Scientist: The target is the ABC-type transport auxiliary lipoprotein component domain-containing protein from Vibrio.

Target sequence: MFSKKTLVTLACCVSVWGCSSAVPTANEYLMMGPSVKSFSTTYNATTVIPKVEIPLYLVGTGMVLVSDSGEVTRARQHLWAEPLDSQLQRITLARLEQRLPSANWLTPFDSQSNIQPHLLISVERFDASPSGHTLMEGHWLLRNVQGKLLECGRFKHREPLNKEGYSAMAQSLTTSWLNEVVDPIAQAVSSTPSHGALQDADCQ

Starting nanobody, numbered sequentially along its chain: QLQLVESGGGLVQAGGSMRLSCAASRNIALFKVGWHRQAPGKQRELVAKILFSYTAYADSVKGRFTISRDNTKNTVYLQMNSLKVEDTAVYYCAAFDSVTQEVYWGQGTQVTVSS

Here is the predicted structure of the unmutated complex.
Amino acid sequence: MFSKKTLVTLACCVSVWGCSSAVPTANEYLMMGPSVKSFSTTYNATTVIPKVEIPLYLVGTGMVLVSDSGEVTRARQHLWAEPLDSQLQRITLARLEQRLPSANWLTPFDSQSNIQPHLLISVERFDASPSGHTLMEGHWLLRNVQGKLLECGRFKHREPLNKEGYSAMAQSLTTSWLNEVVDPIAQAVSSTPSHGALQDADCQ
Amino acid sequence: QLQLVESGGGLVQAGGSMRLSCAASRNIALFKVGWHRQAPGKQRELVAKILFSYTAYADSVKGRFTISRDNTKNTVYLQMNSLKVEDTAVYYCAAFDSVTQEVYWGQGTQVTVSS
Repeated sequence: MFSKKTLVTLACCVSVWGCSSAVPTANEYLMMGPSVKSFSTTYNATTVIPKVEIPLYLVGTGMVLVSDSGEVTRARQHLWAEPLDSQLQRITLARLEQRLPSANWLTPFDSQSNIQPHLLISVERFDASPSGHTLMEGHWLLRNVQGKLLECGRFKHREPLNKEGYSAMAQSLTTSWLNEVVDPIAQAVSSTPSHGALQDADCQ
Repeated sequence: QLQLVESGGGLVQAGGSMRLSCAASRNIALFKVGWHRQAPGKQRELVAKILFSYTAYADSVKGRFTISRDNTKNTVYLQMNSLKVEDTAVYYCAAFDSVTQEVYWGQGTQVTVSS
């Protein structure tokens, strides 16, 4: 019959060793865009960029996977370093200033913002699939303070993930946002001015 | 939660130069930072702004003023060259935090350009 003290000592050592396993630190990701050349335009309007509107399933810091069946998984160890809607606002401002440097890009709290048109961006999808792609969907509206619709558009972009891991996902989502959402917005708003009346149905 | 302190203002002759500093109480590397000014009897106006490394200026100061940032010191600068009497104003630093959606203001520093 082996000693209970010896077994308790061995079990405590094993338990202490197992219990002392390091808790994995969460990896955090900022969205950062590269330097890019400006577009060839003299577009010089003043526009307000509010926080990007996101759906509830994207609220929180965990990076989001959505399966082909619609199952939502929020990563516990891979986090956006700041809320997604705030980061999207910031990188949108930075990209628009690069692409359209003669224009004035404001936040809602800048002087005179309450008399300027607002670029309202609404995200519908901003996630990756376990099957190896990202999906980015939504729309945007440019309205003046009288509620007149000046310009609008939709975006839908599916990008294969050629590398595994959340770092590759973060980079792909960031690049797609800038190249496939923000740049097309910059091109649309700086193009031949819309002088006809736009209706909300025209942006469907 | 964020304090901004402007310094470097004072009296300068027209054609002179001056550098303003905006020291932040914590890291503002991700904040949009702007310099504003208010001349006597006038509304406050944006003079210059910086977000990351991207800068923009009011037309009245383009080519004369330069905004810059030193993130190791949590400080944003306004270099003002070729000063004119109409540049006389109280200069304010403002920082916008996209996370909280709040704007923080400094107390201002007086710049007086004498002819």

All structures and outcomes here are computed predictions, untested by experiment.

In the binder's CDR3, F96 rests against target Q89 and T107. What's the binding verdict on F96Q?

Colleague: Unfavorable: weaker predicted binding, with no reliable pose for the mutant. A flexible, polar glutamine probably cannot replace the ring's flat packing surface.

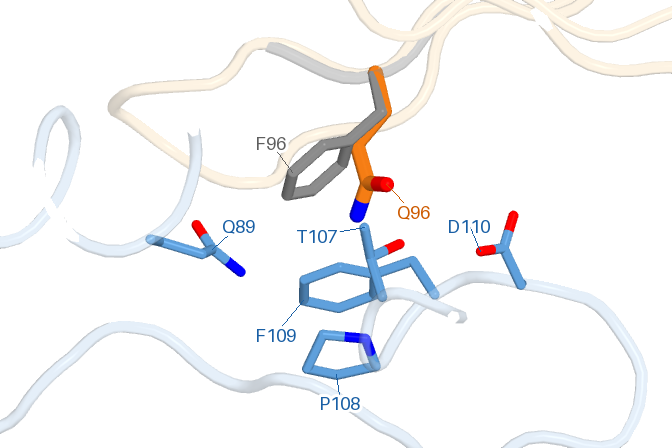
F96Q laid onto the earlier pose, with the old side chain gray, the new one orange and target residues, including Q89, T107 and F109, blue. Dashes in these pictures mark polar contacts in a single prediction; a bond that most other predictions lack is treated as absent in the text.

Scientist: F96Y keeps a ring beside target Q89 and T107. Is it harmful or helpful?

Colleague: Harmful, according to the prediction, and its placement is uncertain. Tyrosine adds only a hydroxyl, so the site may lack room or a partner for a polar group.

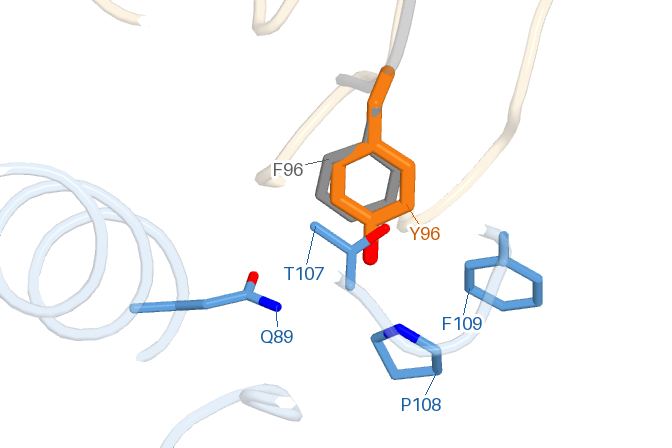
F96Y laid onto the earlier pose, near target Q89, T107 and F109.

Scientist: Binder L30, in CDR1, touches the target's own L30 and R90. How does binding shift, if at all, with L30Y?

Colleague: It is predicted to shift downward. No dependable pose emerges, but tyrosine may be too long or too polar for the space leucine fills.

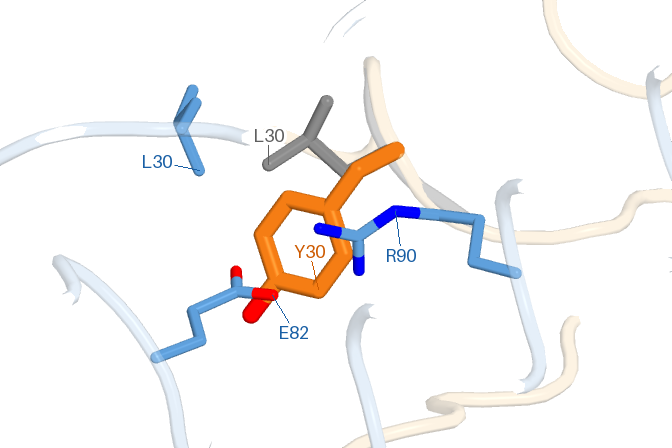
L30Y laid onto the earlier pose, near target L30, E82 and R90.

Scientist: In CDR2, L51 lies against R90, L93 and A94 on a target helix. Does binding get worse or better with L51H?

Colleague: Worse, the model suggests, and it cannot place the mutant with confidence. Histidine's polar ring is probably a poor match for the nonpolar patch around target L93 and A94.

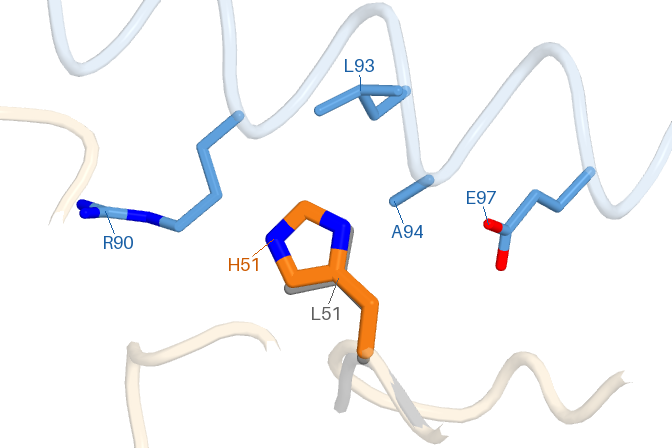
L51H laid onto the earlier pose, near target R90, L93, A94 and E97.

Scientist: Binder Y54, also in CDR2, contacts target A94 and Q98 and hydrogen-bonds to Q98. Could Y54F weaken the interaction?

Colleague: Yes, it is expected to. The new contacts are unclear, but removing the hydroxyl may cost a hydrogen bond that the starting design relies on.

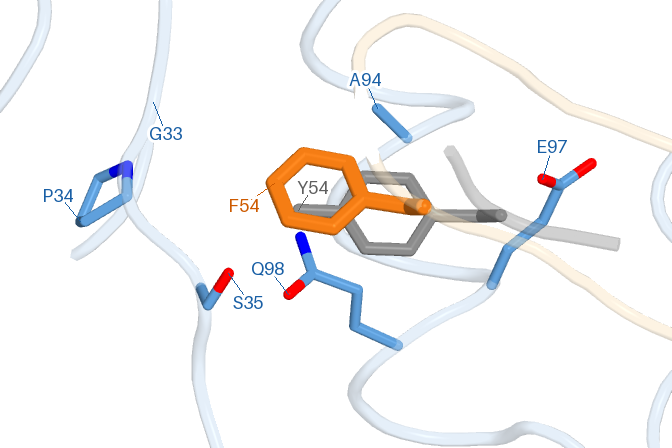
Y54F with target S35, A94, E97 and Q98.

Scientist: Y54T replaces that same ring, on target A94 and Q98, with a short side chain bearing a hydroxyl. What's the verdict?

Colleague: Unfavorable: weaker computed binding, without a trustworthy pose. Threonine may be too short to reproduce tyrosine's hydrogen bond. The starting sequence remains the best design so far.

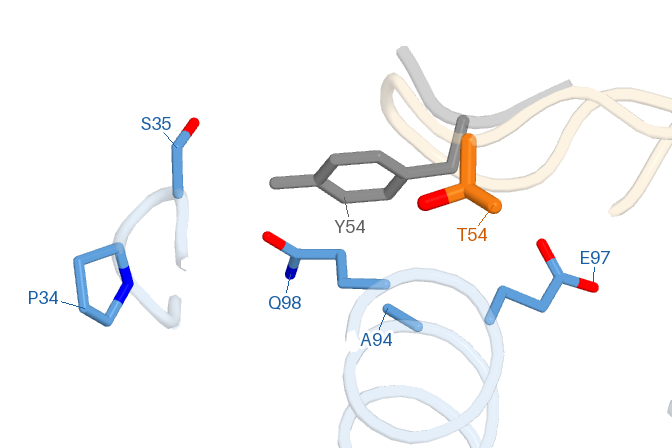
Y54T laid onto the earlier pose, near target A94, E97 and Q98.

Scientist: K32, in CDR1, forms a salt bridge with target D110 and a hydrogen bond to the backbone of target W105. Is K32L harmful or helpful?

Colleague: Helpful, by a large predicted margin. Leucine gives up both polar contacts and only grazes target T107, so the contacts don't explain the gain. Perhaps stripping water from lysine's charge costs more than those bonds repay. The K32L mutant becomes the best design so far.

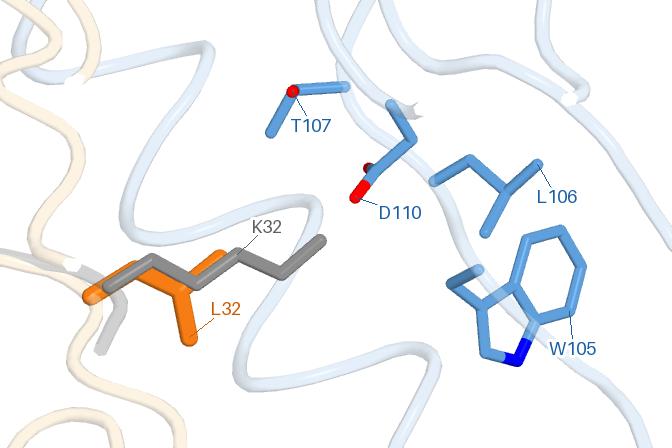
K32L with target W105, T107 and D110.

Scientist: With K32L in place, binder Y54 still touches target A94 and Q98, but without the hydrogen bond. How does binding shift with Y54F now?

Colleague: It doesn't shift appreciably in the prediction. Phenylalanine keeps both contacts and adds target S35. The hydroxyl seems dispensable once it has no partner, which could explain why the same mutation fares differently here. Y54 stays.

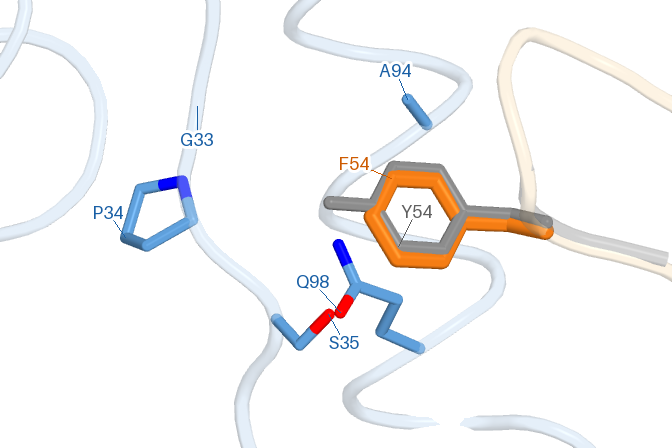
Y54F with target P34, S35, A94 and Q98.

Scientist: V99, in CDR3, sits against E82 and P83 in a target loop. Does binding get worse or better with V99S?

Colleague: Much worse, by the model's account, with no convincing pose. Valine's methyl groups probably cover the proline ring and the glutamate's carbons in a way that small, polar serine cannot.

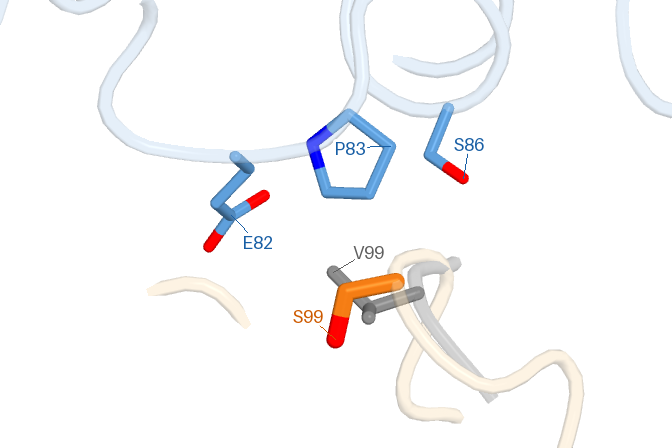
V99S with target E82, P83 and S86.

Scientist: Back at binder Y54, which leans on target A94 and Q98, could Y54V weaken the interaction?

Colleague: Unlikely; it is predicted to strengthen it greatly. Valine meets target E97 and Q98, and binder A56 now reaches E97 too. A compact side chain may let CDR2 settle closer to the helix. Threonine is similar in shape, but it is polar and its mutant still carries K32, so either difference could account for its result. The best design so far is now K32L/Y54V.

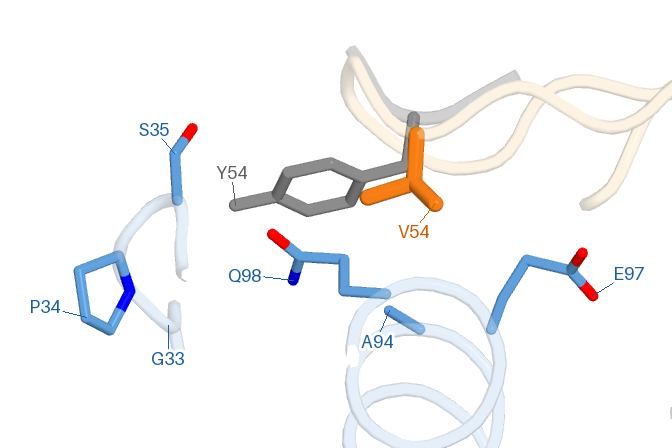
Y54V with target A94, E97 and Q98.

Scientist: Binder S98, in CDR3, touches target S86, hydrogen-bonds to it through the backbone, and also hydrogen-bonds to target R90. What's the binding verdict on S98Q?

Colleague: Unfavorable: far weaker predicted binding. There is no reliable pose to inspect, though glutamine may carry its polar end beyond serine's partners without finding new ones.

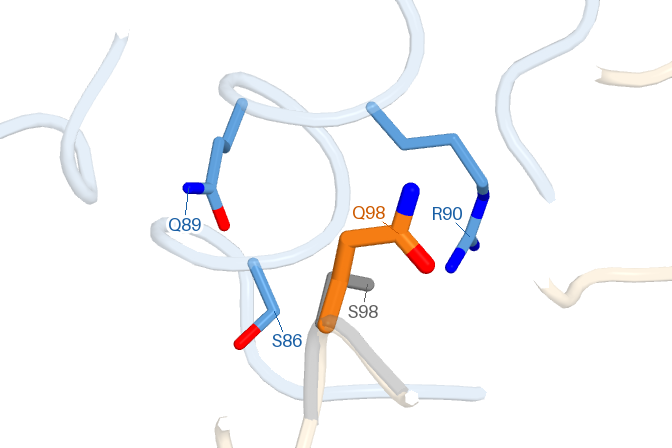
S98Q with target S86, Q89 and R90.

Scientist: And is S98F, at that same contact with target S86 and R90, harmful or helpful?

Colleague: Helpful, the prediction indicates. The backbone bond to target S86 survives, and the ring lies against target Q89 and R90. Serine's bond to R90 disappears, but binder L30 gains a backbone hydrogen bond to that arginine. Binder A56 loses touch with target E97, and binder F96 with target Q89. Broad packing along two long side chains probably outweighs those losses. K32L/Y54V/S98F is carried forward.

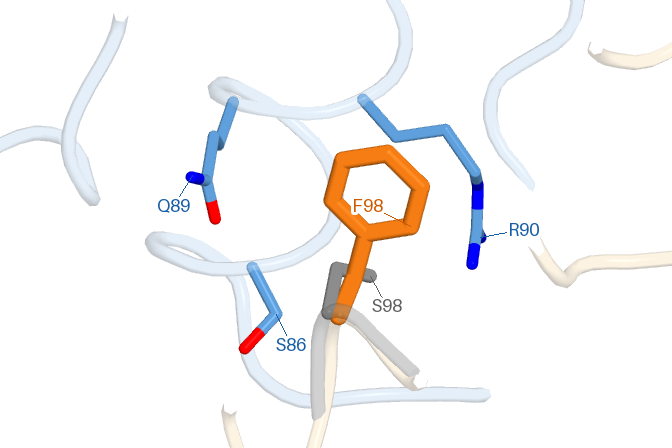
S98F with target S86, Q89 and R90.

Scientist: F52, in CDR2, nestles against target M32, R90 and A94. Can you tell me how binding shifts, if at all, with F52Y?

Colleague: Modelled binding hardly shifts. Tyrosine keeps those contacts and adds a hydrogen bond to target R90, while binder L30 loses its own bond to R90. One may simply offset the other, and F52 stays.

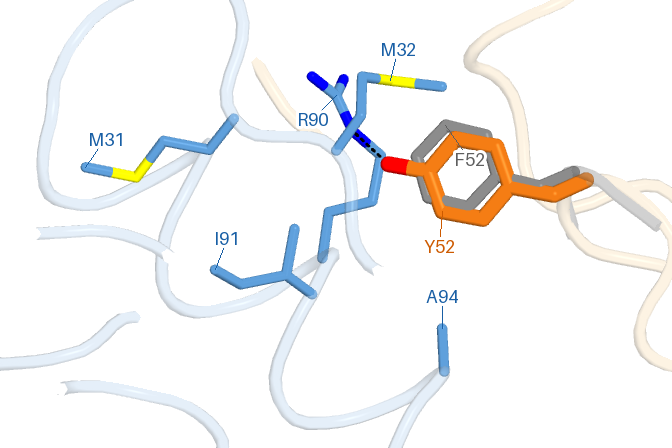
F52Y with target M32, R90 and A94.

Scientist: Its neighbor L51 still contacts target R90, L93 and A94. Does binding get worse or better with L51F?

Colleague: Far worse, in the prediction. The ring keeps those contacts and adds target E97, and binder L32 and F98 both reach target L93. However, binder L30 loses its bond to target R90, V54 leaves target Q98, and V99 leaves target P83. The extra bulk seems to shift the binder at the expense of contacts in every CDR, so L51 is retained.

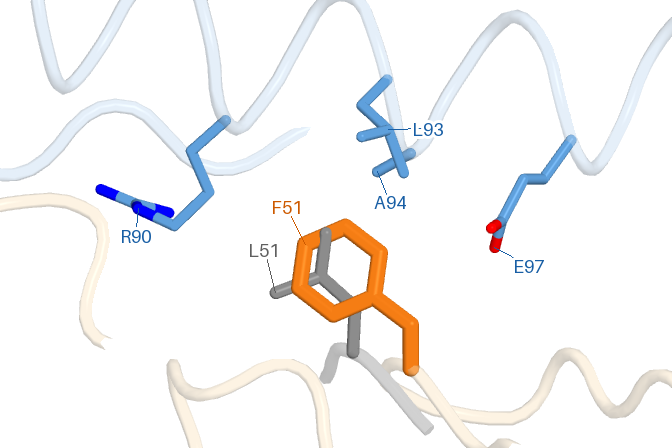
L51F with target R90, L93, A94 and E97.

Scientist: V103, in CDR3, rests on F109 in a target loop. Could V103I weaken the interaction?

Colleague: Unlikely; it is expected to stay similar. Isoleucine only brushes F109, and binder V54 loses contact with target E97. Neither change appears to matter much, and valine stays.

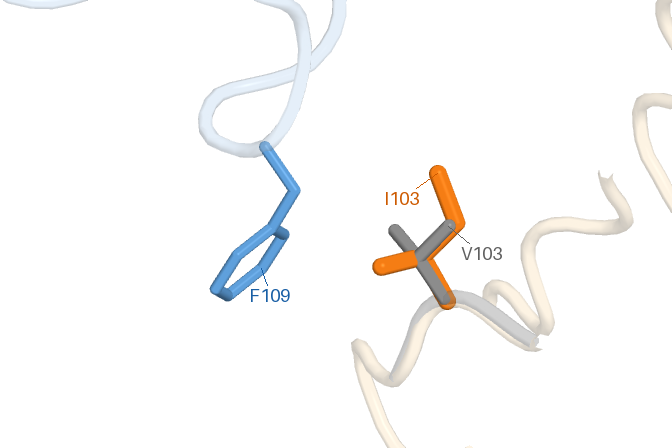
V103I with target F109.

Scientist: Binder F98 covers target Q89 and R90 and has the backbone bond to target S86. What's the verdict on F98V?

Colleague: Unfavorable: weaker modelled binding. Valine keeps the backbone bond and touches target S86 and R90, and binder A56 regains target E97. It misses target Q89, however, which suggests that the ring's reach matters as well as its nonpolar character. F98 is kept.

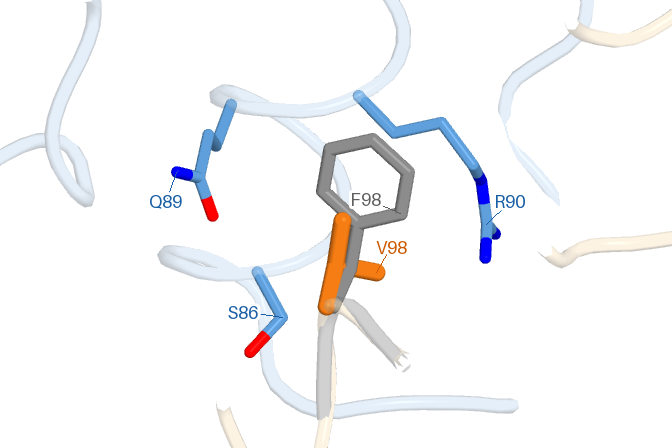
F98V with target S86, Q89 and R90.

Scientist: Returning to binder V103 and its contact with target F109, is V103M harmful or helpful?

Colleague: Neither, going by the prediction. Methionine makes only glancing contact with target F109 and D110. As with isoleucine, close packing here seems to count for little, and V103 remains.

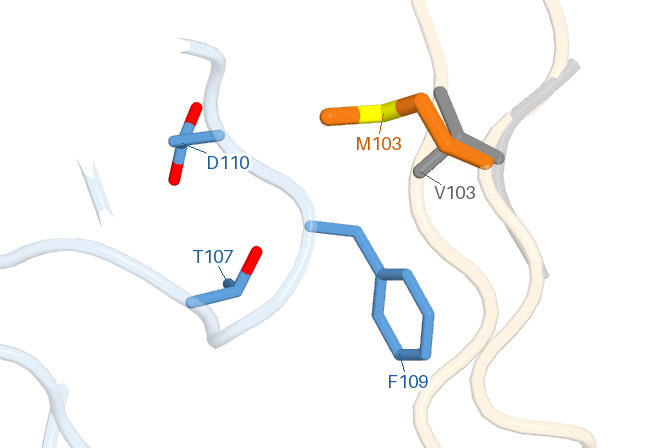
V103M with target T107, F109 and D110.

Scientist: Which design ranks best overall?

Colleague: K32L/Y54V/S98F, which has a confidently modelled interface and is predicted to bind far better than the starting design.

Its sequence: QLQLVESGGGLVQAGGSMRLSCAASRNIALFLVGWHRQAPGKQRELVAKILFSVTAYADSVKGRFTISRDNTKNTVYLQMNSLKVEDTAVYYCAAFDFVTQEVYWGQGTQVTVSS

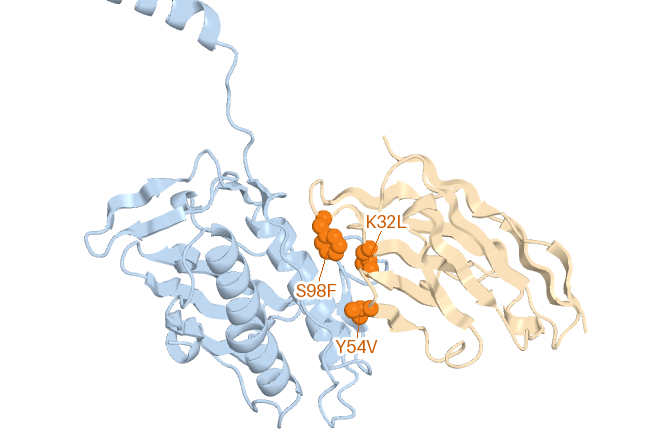
The whole final complex, with the target pale blue, the binder pale orange and the side chains changed by K32L/Y54V/S98F as orange spheres.

Scientist: What does this target want from a binder?

Colleague: The predictions favor nonpolar side chains of the right size along the target's helical surface from S86 to Q98. Binder L30, L51, F52 and F98 gather around target R90. Leucine is preferred at binder positions 30 and 51, phenylalanine or tyrosine serves at 52, and phenylalanine does best at 98. Leucine beats lysine at 32, and alongside it compact valine beats a ring at 54. Against the target's loops, the binder is best served by phenylalanine at 96, on T107 and F109, and valine at 99, on E82 and P83. Position 103 accepts valine, isoleucine or methionine.

Polar contacts complete the modelled interface. Binder K49 forms a salt bridge with target E97 and bonds to the backbone of target W105, while binder Q101 hydrogen-bonds to target Q89, although no mutant tests either binder residue.

The predictions argue against polar replacements at binder positions 51, 96 and 99, glutamine at 98, and bulky rings at 30 or 51. They also caution against judging a residue by its contacts alone, since a design can improve on losing a salt bridge and decline when a side chain touches more of the target.